Designing a minibinder against an IS110 family transposase

The target is an IS110 family transposase from Alphaproteobacteria, or possibly one domain of it. The binding site spans a strand, a neighboring helix and nearby loops, mixing nonpolar side chains with polar and charged ones.

Target sequence: MMAEPAEIQSVLGLDVSRNTVTLCDGRTRHTVTIANDADALRTALLPYQGTATLAVCEATGGHEDTLLGVLLELAIPAHRADPAKVKAYIKSFGKRAKNDPIDARWLSRYGRDRAATLPRWQPVDLTSRSSSCSSPAVSTSSPCGCRSRTA

Starting binder sequence: DEEEKKILKEIAKKVNLKDPEKYEKDLEKLYEEALKDDEKREEKLSDLYFAILQFAIFFYQQKKRGGKSEQFKRLIEISQRLGKKVLKALQN

Modelled complex:
């Protein structure tokens, strides 16, 4: 996109596990389960390229990395949601909903209601990462993001 | 889930899953039929998209197993192109 960011018109919920990704397109309400491998995901996600779609997945401790890589390759904007925030959103629908597990449908709804404000996931800057920067396991906030410490 | 299996079976009966040119024509026919049904347009487009996506995944699995690799590549490409067309109609 050269001139302007596309306004998001639809949201995919993507529930990631070790072996599979379940896709919910909020427009269709059906879900589809896809193997958690780059070629299968690319096959299923290519139709979303250029369609003003936001993809929302939950942070899963790394199982989402393949999906995020494919979304980046296809230039589909993504949000990697904080599980605690998604659970709070679900709970806001009342006591009956608070026991619902996070799934692709809830992730689709979460993104739909917040599409304008959700931060877009970005990969680590490879130029910065390939330099000599030490990366503690806690964060990728390199020393250059450290104004509070050095200031 | 049983409803989704039924949807897949009904649409699969209406399309040729082996011949790319016939597959494309069959999908285009289903797409046009959905557009003409003012009351069920969104339901039919949603079901058609679901089926196209499932077909694309099936074709990928077949291509991965070898044999007829070029045929399955064409079927996947048709699925992706027509899937995108159906998605655009659903956005409106």
């Amino acid at each position: 996109m050269m001139a302007e960011p596309a306004e998001i018109q639809s949201v995919l919920g993507l529930d990631v596990s070790r072996n599979t990704v379940t896709l919910c397109d909020g427009r269709t309400r059906h879900t589809v389960t896809i193997a958690n491998d780059a070629d299968a995901l690319r096959t299923a996600l290519l139709p979303y390229q250029g369609t003003a779609t936001l993809a929302v997945c939950e942070a899963t401790g790394g199982h989402e990395d393949t999906l995020l890589g494919v979304l980046l390759e296809l230039a589909i904007p993504a949000h990697r949601a904080d599980p605690a925030k998604v659970k709070a959103y679900i709970k806001s629908f009342g006591k009956r909903a608070k026991n619902d597990p996070i799934d692709a449908r809830w992730l689709s709804r979460y993104g739909r209601d917040r599409a304008a404000t959700l931060p877009r996931w970005q990969p680590v800057d490879l130029t910065s990462r390939s330099s000599s920067c030490s990366s503690p396991a806690v964060s990728t906030s390199s020393p250059c993001g450290c104004r509070s410490r050095t200031a | 889930d049983e409803e989704e299996k039924k949807i897949l079976k009904e649409i699969a009966k209406k399309v040729n899953l082996k011949d790319p040119e016939k597959y494309e024509k069959d999908l285009e026919k289903l797409y046009e039929e959905a557009l003409k049904d003012d009351e069920k347009r969104e339901e039919k487009l949603s079901d058609l998209y679901f089926a196209i996506l499932q077909f694309a995944i099936f074709f990928y699995q077949q291509k991965k197993r070898g044999g007829k690799s070029e045929q399955f590549k064409r079927l996947i490409e048709i699925s992706q192109r027509l899937g995108k067309k159906v998605l655009k109609a659903l956005q409106n």

The 92-residue binder meets this site mainly through helices 3 and 4. All structures and binding outcomes here are computed predictions, not measurements. Each candidate is made from the best design so far, the baseline, and compared with it.

The first candidate, I76L/L90Q, changes helix 4, where Ile76 grazes target Thr43 and Leu90 rests against target Arg27. The pair is predicted to leave a far weaker binder. No reliable bound structure emerges, though glutamine may cover the nonpolar stem of the arginine less well than leucine.

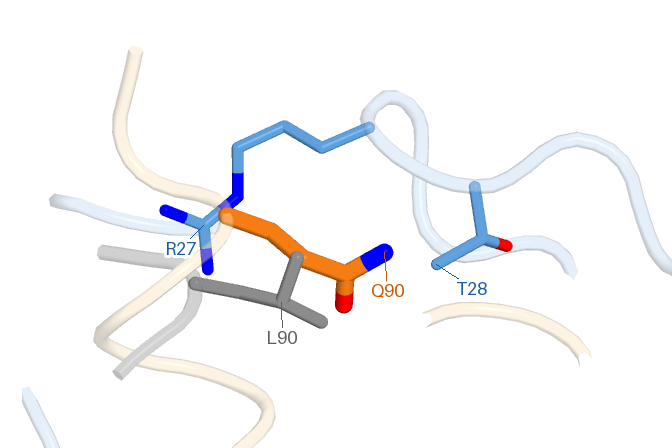
L90Q beside target Arg27 and Thr28, with the old side chain gray, the new one orange and target residues blue. These views use one predicted model apiece and draw its polar contacts as dashes; a bond that most other predictions lack is treated as absent in the text.

E4V/L53T replaces Glu4, which skims target His30 and Thr31 from helix 1, and Leu53, which lies against target Val32 and Ala44 from helix 3. For this variant, predicted binding deteriorates. Val4 meets target His30 and binder Gln91 gains a hydrogen bond to target Gln9, but the new threonine reaches only Val32. A small polar residue probably suits this nonpolar patch poorly.

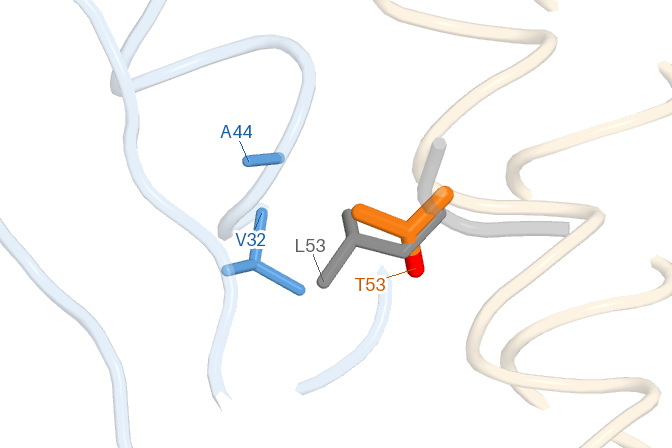
L53T beside target Val32 and Ala44.

Q80E/K84E/L90Y alters Leu90 and two other helix 4 residues. Gln80 hydrogen-bonds to the backbone of target Thr43 and touches Leu46 and Pro47, while Lys84 bonds to the backbone of target Gln49 and touches Pro47 and Thr51. The mutations appear to impair modelled binding severely. The binder cannot be placed with confidence, perhaps because glutamate cannot donate hydrogen bonds to backbone carbonyls.

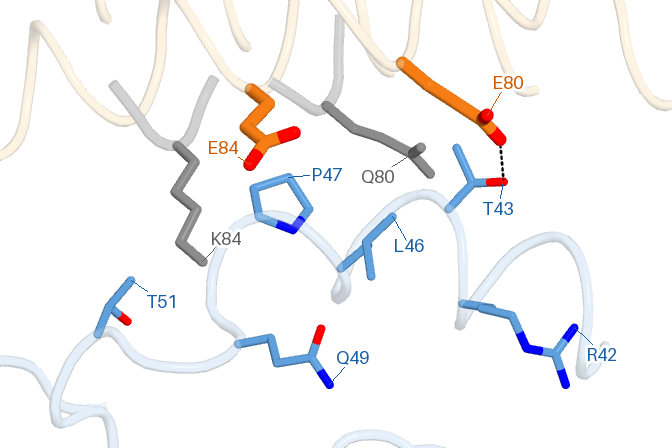
Q80E/K84E beside target Thr43, Pro47, Gln49 and Thr51.

F50E/L87K puts charges at two nonpolar positions. Phe50 in helix 3 covers target His30 and Val32. Leu87 in helix 4 sits against target Arg27, Pro47 and Tyr48, its backbone hydrogen-bonded to that arginine. The expected result is a much weaker binder. Its placement is uncertain, but the cost of burying charges is a plausible cause.

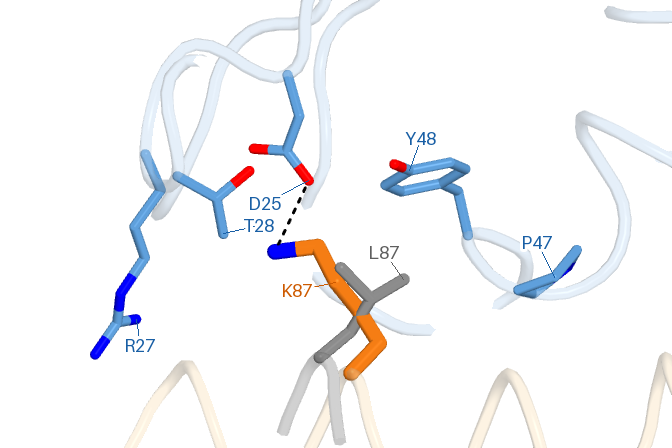
L87K beside target Arg27, Pro47 and Tyr48.

L53F/Q80H/L87M changes the residues facing target Val32, Thr43 and Tyr48, respectively. For this variant, computed binding falls sharply. The new rings may fit poorly against the target helix, although without a dependable complex no single mutation can be blamed.

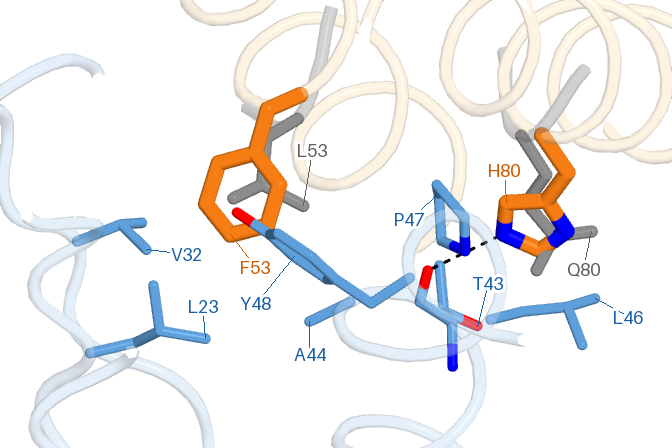
L53F/Q80H beside target Val32, Thr43, Ala44 and Pro47.

D47S/I76S/K84V shortens Asp47, a helix 3 residue hydrogen-bonded to target His30, along with Ile76 near target Thr43 and Lys84 over target Pro47. The set is predicted to impair binding greatly. No trustworthy arrangement results; the shorter side chains may fail to reach their former partners.

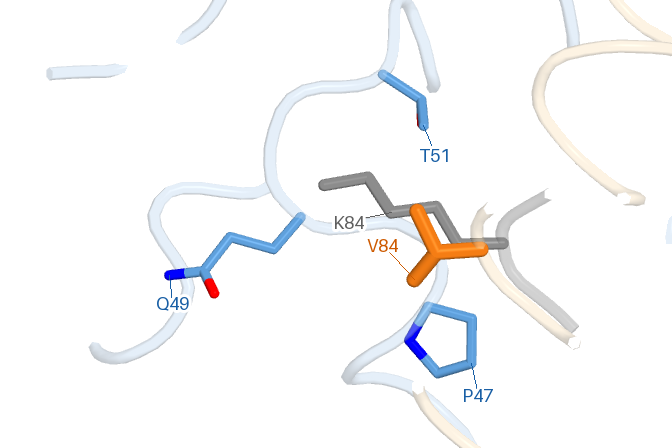
K84V beside target Pro47, Gln49 and Thr51.

F50Y/K84E/L87A adds a hydroxyl to the ring over target His30 and Val32, and replaces two residues lying on target Pro47. It leaves a far weaker binder in the prediction. The bound geometry is unresolved, but charge reversal and lost bulk could both loosen helix 4.

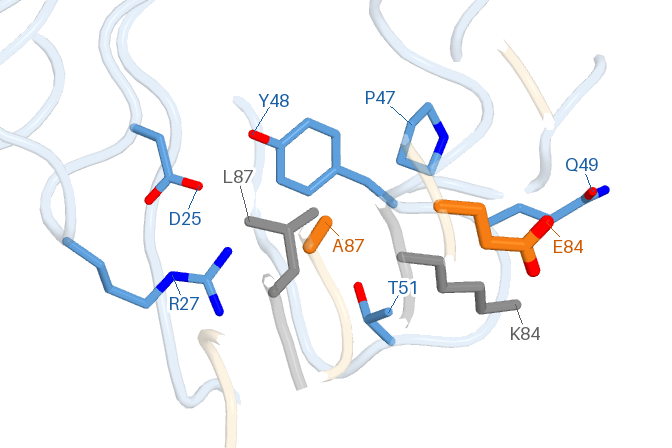
K84E/L87A beside target Pro47, Tyr48, Gln49 and Thr51.

L87Q/Q91T changes Leu87, on target Pro47 and Tyr48, and Gln91, which touches target Arg27 and bonds to the backbone of target Thr51 from the end of helix 4. Modelled binding deteriorates markedly. Gln87 retains target Arg27 and Tyr48 but loses Pro47, Thr91 lacks the backbone bond, and binder Leu53 loses target Ala44. These losses suggest that position 87 needs nonpolar packing, though the threonine may share responsibility.

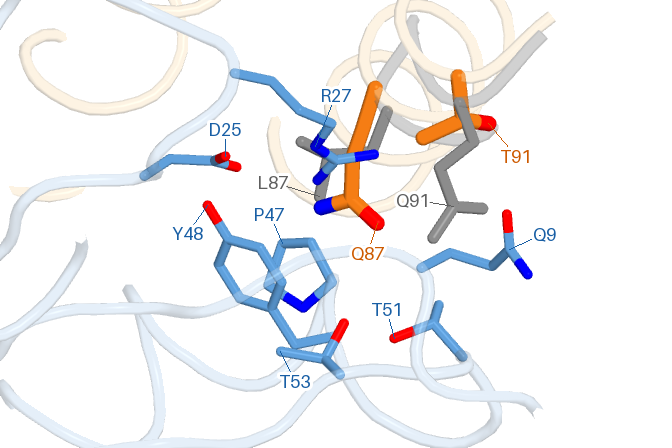
L87Q/Q91T beside target Arg27, Pro47, Tyr48 and Thr51.

E2L/L53M/K88L replaces Leu53, on target Val32 and Ala44, and two residues without steady target contacts, Glu2 in helix 1 and Lys88 in helix 4. The combination appears to improve predicted binding and becomes the baseline. Met53 keeps both contacts, Leu88 now meets target Thr51, and Leu2 stays uninvolved. The added packing and methionine's flexibility may each help, but their effects are not separated.

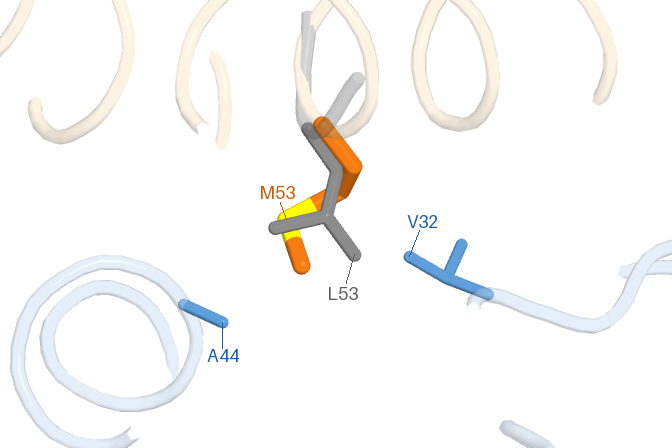
L53M beside target Val32 and Ala44.

I57L/L87I changes side-chain branching at Ile57, which brushes target Val32, Thr33 and Ile34 from helix 3, and at Leu87, on target Arg27, Pro47 and Tyr48. The pair yields a stronger predicted binder, and both mutations join the baseline. Leu57 settles against target Ile34, while Ile87 trades target Arg27 for Thr51. The backbone of binder Leu90 now bonds to that arginine, and Gln91 shifts its hydrogen bonding from target Thr51 to Ser10 and the Ala52 backbone. Since size and polarity are conserved, a better fit in shape is the likely reason.

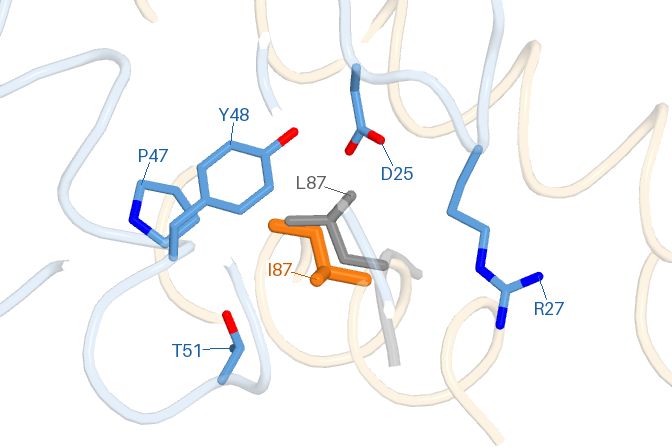
L87I beside target Arg27, Pro47, Tyr48 and Thr51.

F50M/Q80E/G83E replaces the ring on target His30, the glutamine bonded to target Thr43, and Gly83, a helix 4 residue just within reach of target Pro47. For this variant, binding is expected to deteriorate greatly. No reliable complex is obtained. Glutamate may crowd the space that glycine leaves open, compounding the loss of a ring and a hydrogen-bond donor.

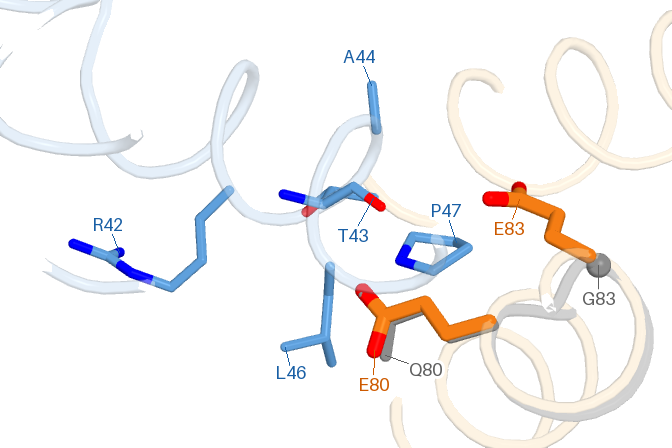
Q80E/G83E laid onto the baseline's pose, beside target Thr43, Leu46 and Pro47.

E4T/Q91D changes two polar contacts. In the current baseline, Glu4 hydrogen-bonds to target His30 and forms a salt bridge with target Arg105, while Gln91 engages target Gln9, Ser10, Ala52 and Thr53. The pair appears to have little effect on computed binding and is not kept. Thr4 only grazes the histidine, but Asp91 forms a salt bridge with target Arg27, as do binder Glu3 and Glu43 with target Arg29. The new charge pairs may offset the lost bonds.

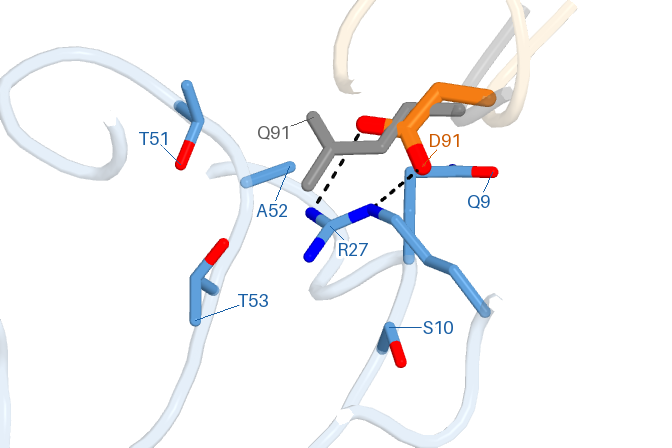
Q91D beside target Gln9, Ser10 and Arg27.

M53I/L57Y replaces Met53, now against target Leu23, Val32 and Ala44, and Leu57, on target Ile34. It is predicted to leave an about equally good binder, so the baseline stands. Ile53 keeps only target Val32, whereas Tyr57 retains target Ile34 and bonds to the backbone of target Ala35. One gain may balance the other loss.

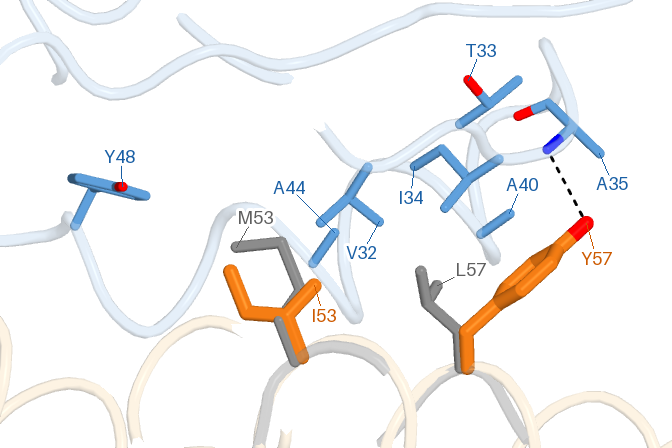
M53I/L57Y beside target Val32, Ile34, Ala35 and Ala44.

F50W/Y60F/K64R runs along helix 3. Phe50 covers target His30 and Val32, Tyr60 bonds to target Asp37 and touches Asp39 and Ala40, and Lys64 has no steady partner. Modelled binding persists roughly unchanged, and the mutations are not kept. Trp50 exchanges target Val32 for a bond to the Thr31 backbone. Phe60 loses its hydrogen bond but adds target Thr43, and Arg64 pairs with both target aspartates, possibly compensating for the missing hydroxyl.

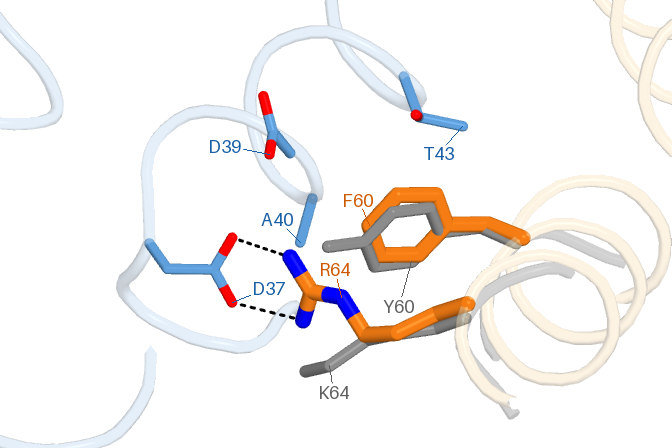
Y60F/K64R beside target Asp37, Asp39, Ala40 and Thr43.

S46L/F50V/Q91F changes Ser46, which touches target Thr28 from helix 3, Phe50 over target Val32, and Gln91 with its bonds around target Ser10. The set appears to impair predicted binding severely. Leu46 keeps its contact, but Val50 loses target Val32 and binder Asp47 loses its bond to target His30. Phe91 lies against the target without hydrogen bonds. Thinner packing on the strand and lost polar contacts may both contribute.

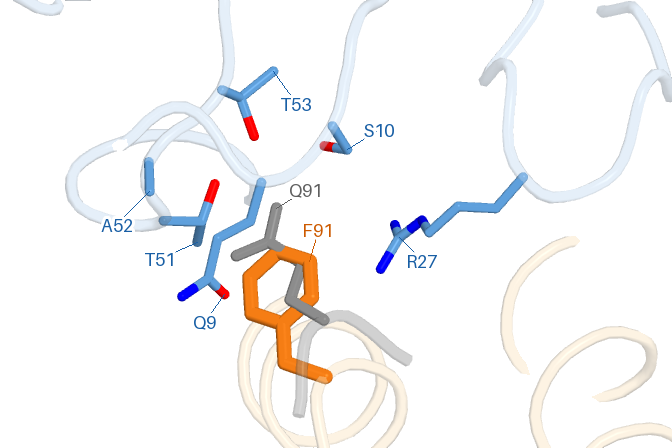
Q91F beside target Gln9, Ser10, Arg27 and Thr51.

I7L/L57K changes Ile7, which skims target His30 from helix 1, and Leu57, on target Ile34. The computed result is a comparable binder, and the baseline stays. Leu7 remains marginal, while Lys57 swaps packing for a bond to the backbone of target Thr33. Binder Tyr60 trades its bond to target Asp37 for contact with Thr43. Position 57 may be exposed enough to accommodate a charge.

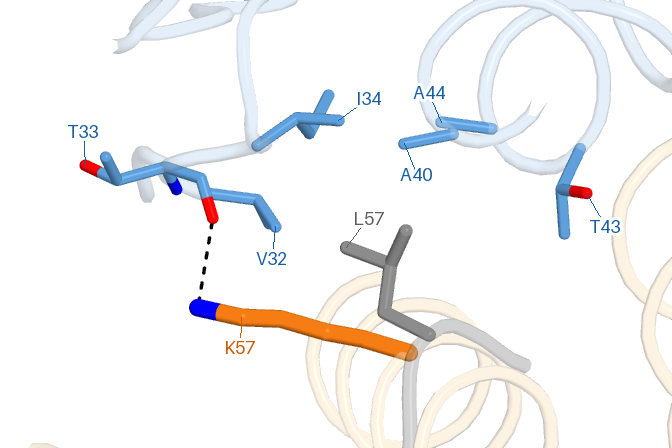
L57K beside target Thr33 and Ile34.

Y49E/F50Y alters neighbors in helix 3: Tyr49, which touches and hydrogen-bonds to target Tyr48, and Phe50, on target His30 and Val32. For this variant, predicted binding holds about level, and the baseline is retained. Glu49 keeps the hydrogen bond despite lying near the like charge of target Asp25, and Tyr50 preserves the ring's contacts. Binder Tyr60 loses its bond to target Asp37, while Met53 reaches target Tyr48, perhaps replacing some lost packing.

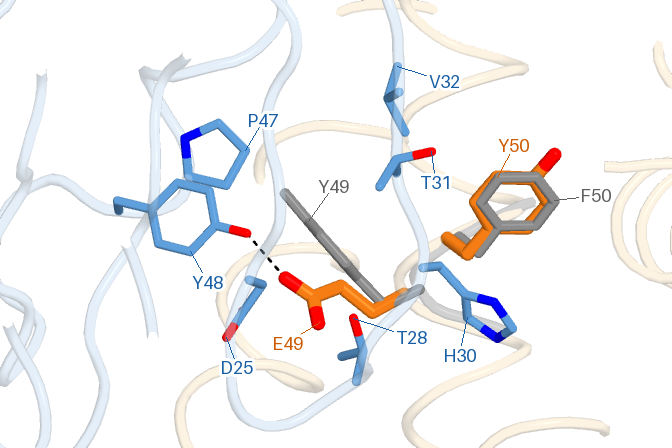
Y49E/F50Y beside target Asp25, His30, Val32 and Tyr48.

The best design overall carries E2L/L53M/I57L/L87I/K88L. It is predicted to bind far better than the starting design, with a confidently modelled interface.

Final binder sequence: DLEEKKILKEIAKKVNLKDPEKYEKDLEKLYEEALKDDEKREEKLSDLYFAIMQFALFFYQQKKRGGKSEQFKRLIEISQRLGKKVILALQN

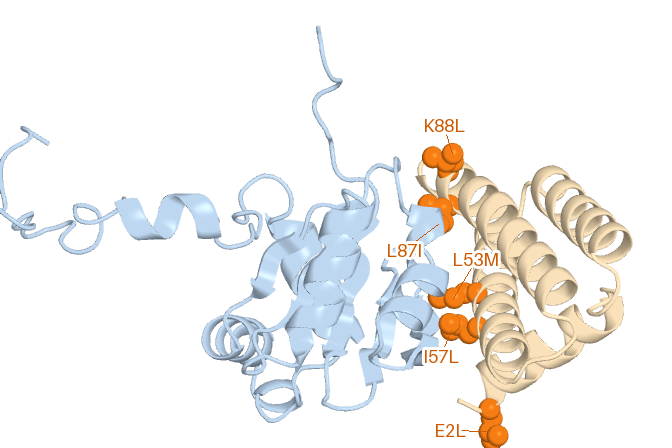
The whole final complex, with the target pale blue, the binder pale orange and side chains that differ from the start as orange spheres.

The predictions favor a nonpolar center on binder helices 3 and 4, although each preference is inferred from mutations made in combination. They favor an aromatic ring at position 50 over target His30, methionine at 53 against target Val32 and Ala44, isoleucine at 87 on target Pro47 and Tyr48, and leucine at 88 beside target Thr51. Leucine at 57 suits target Ile34, with tyrosine and lysine also tolerated.

Around that center, the predictions favor keeping binder Asp47, Gln80 and Lys84 for their hydrogen bonds, along with Ile76, Gly83 and Leu90. Position 91 does best with a polar group that finds a partner, such as glutamine or aspartate, while positions 4, 49, 60 and 64 allow some variation. The changes to avoid are glutamate at 80, 83 or 84, loss of the ring at 50, threonine or phenylalanine at 53, and a small, polar or charged side chain at 87.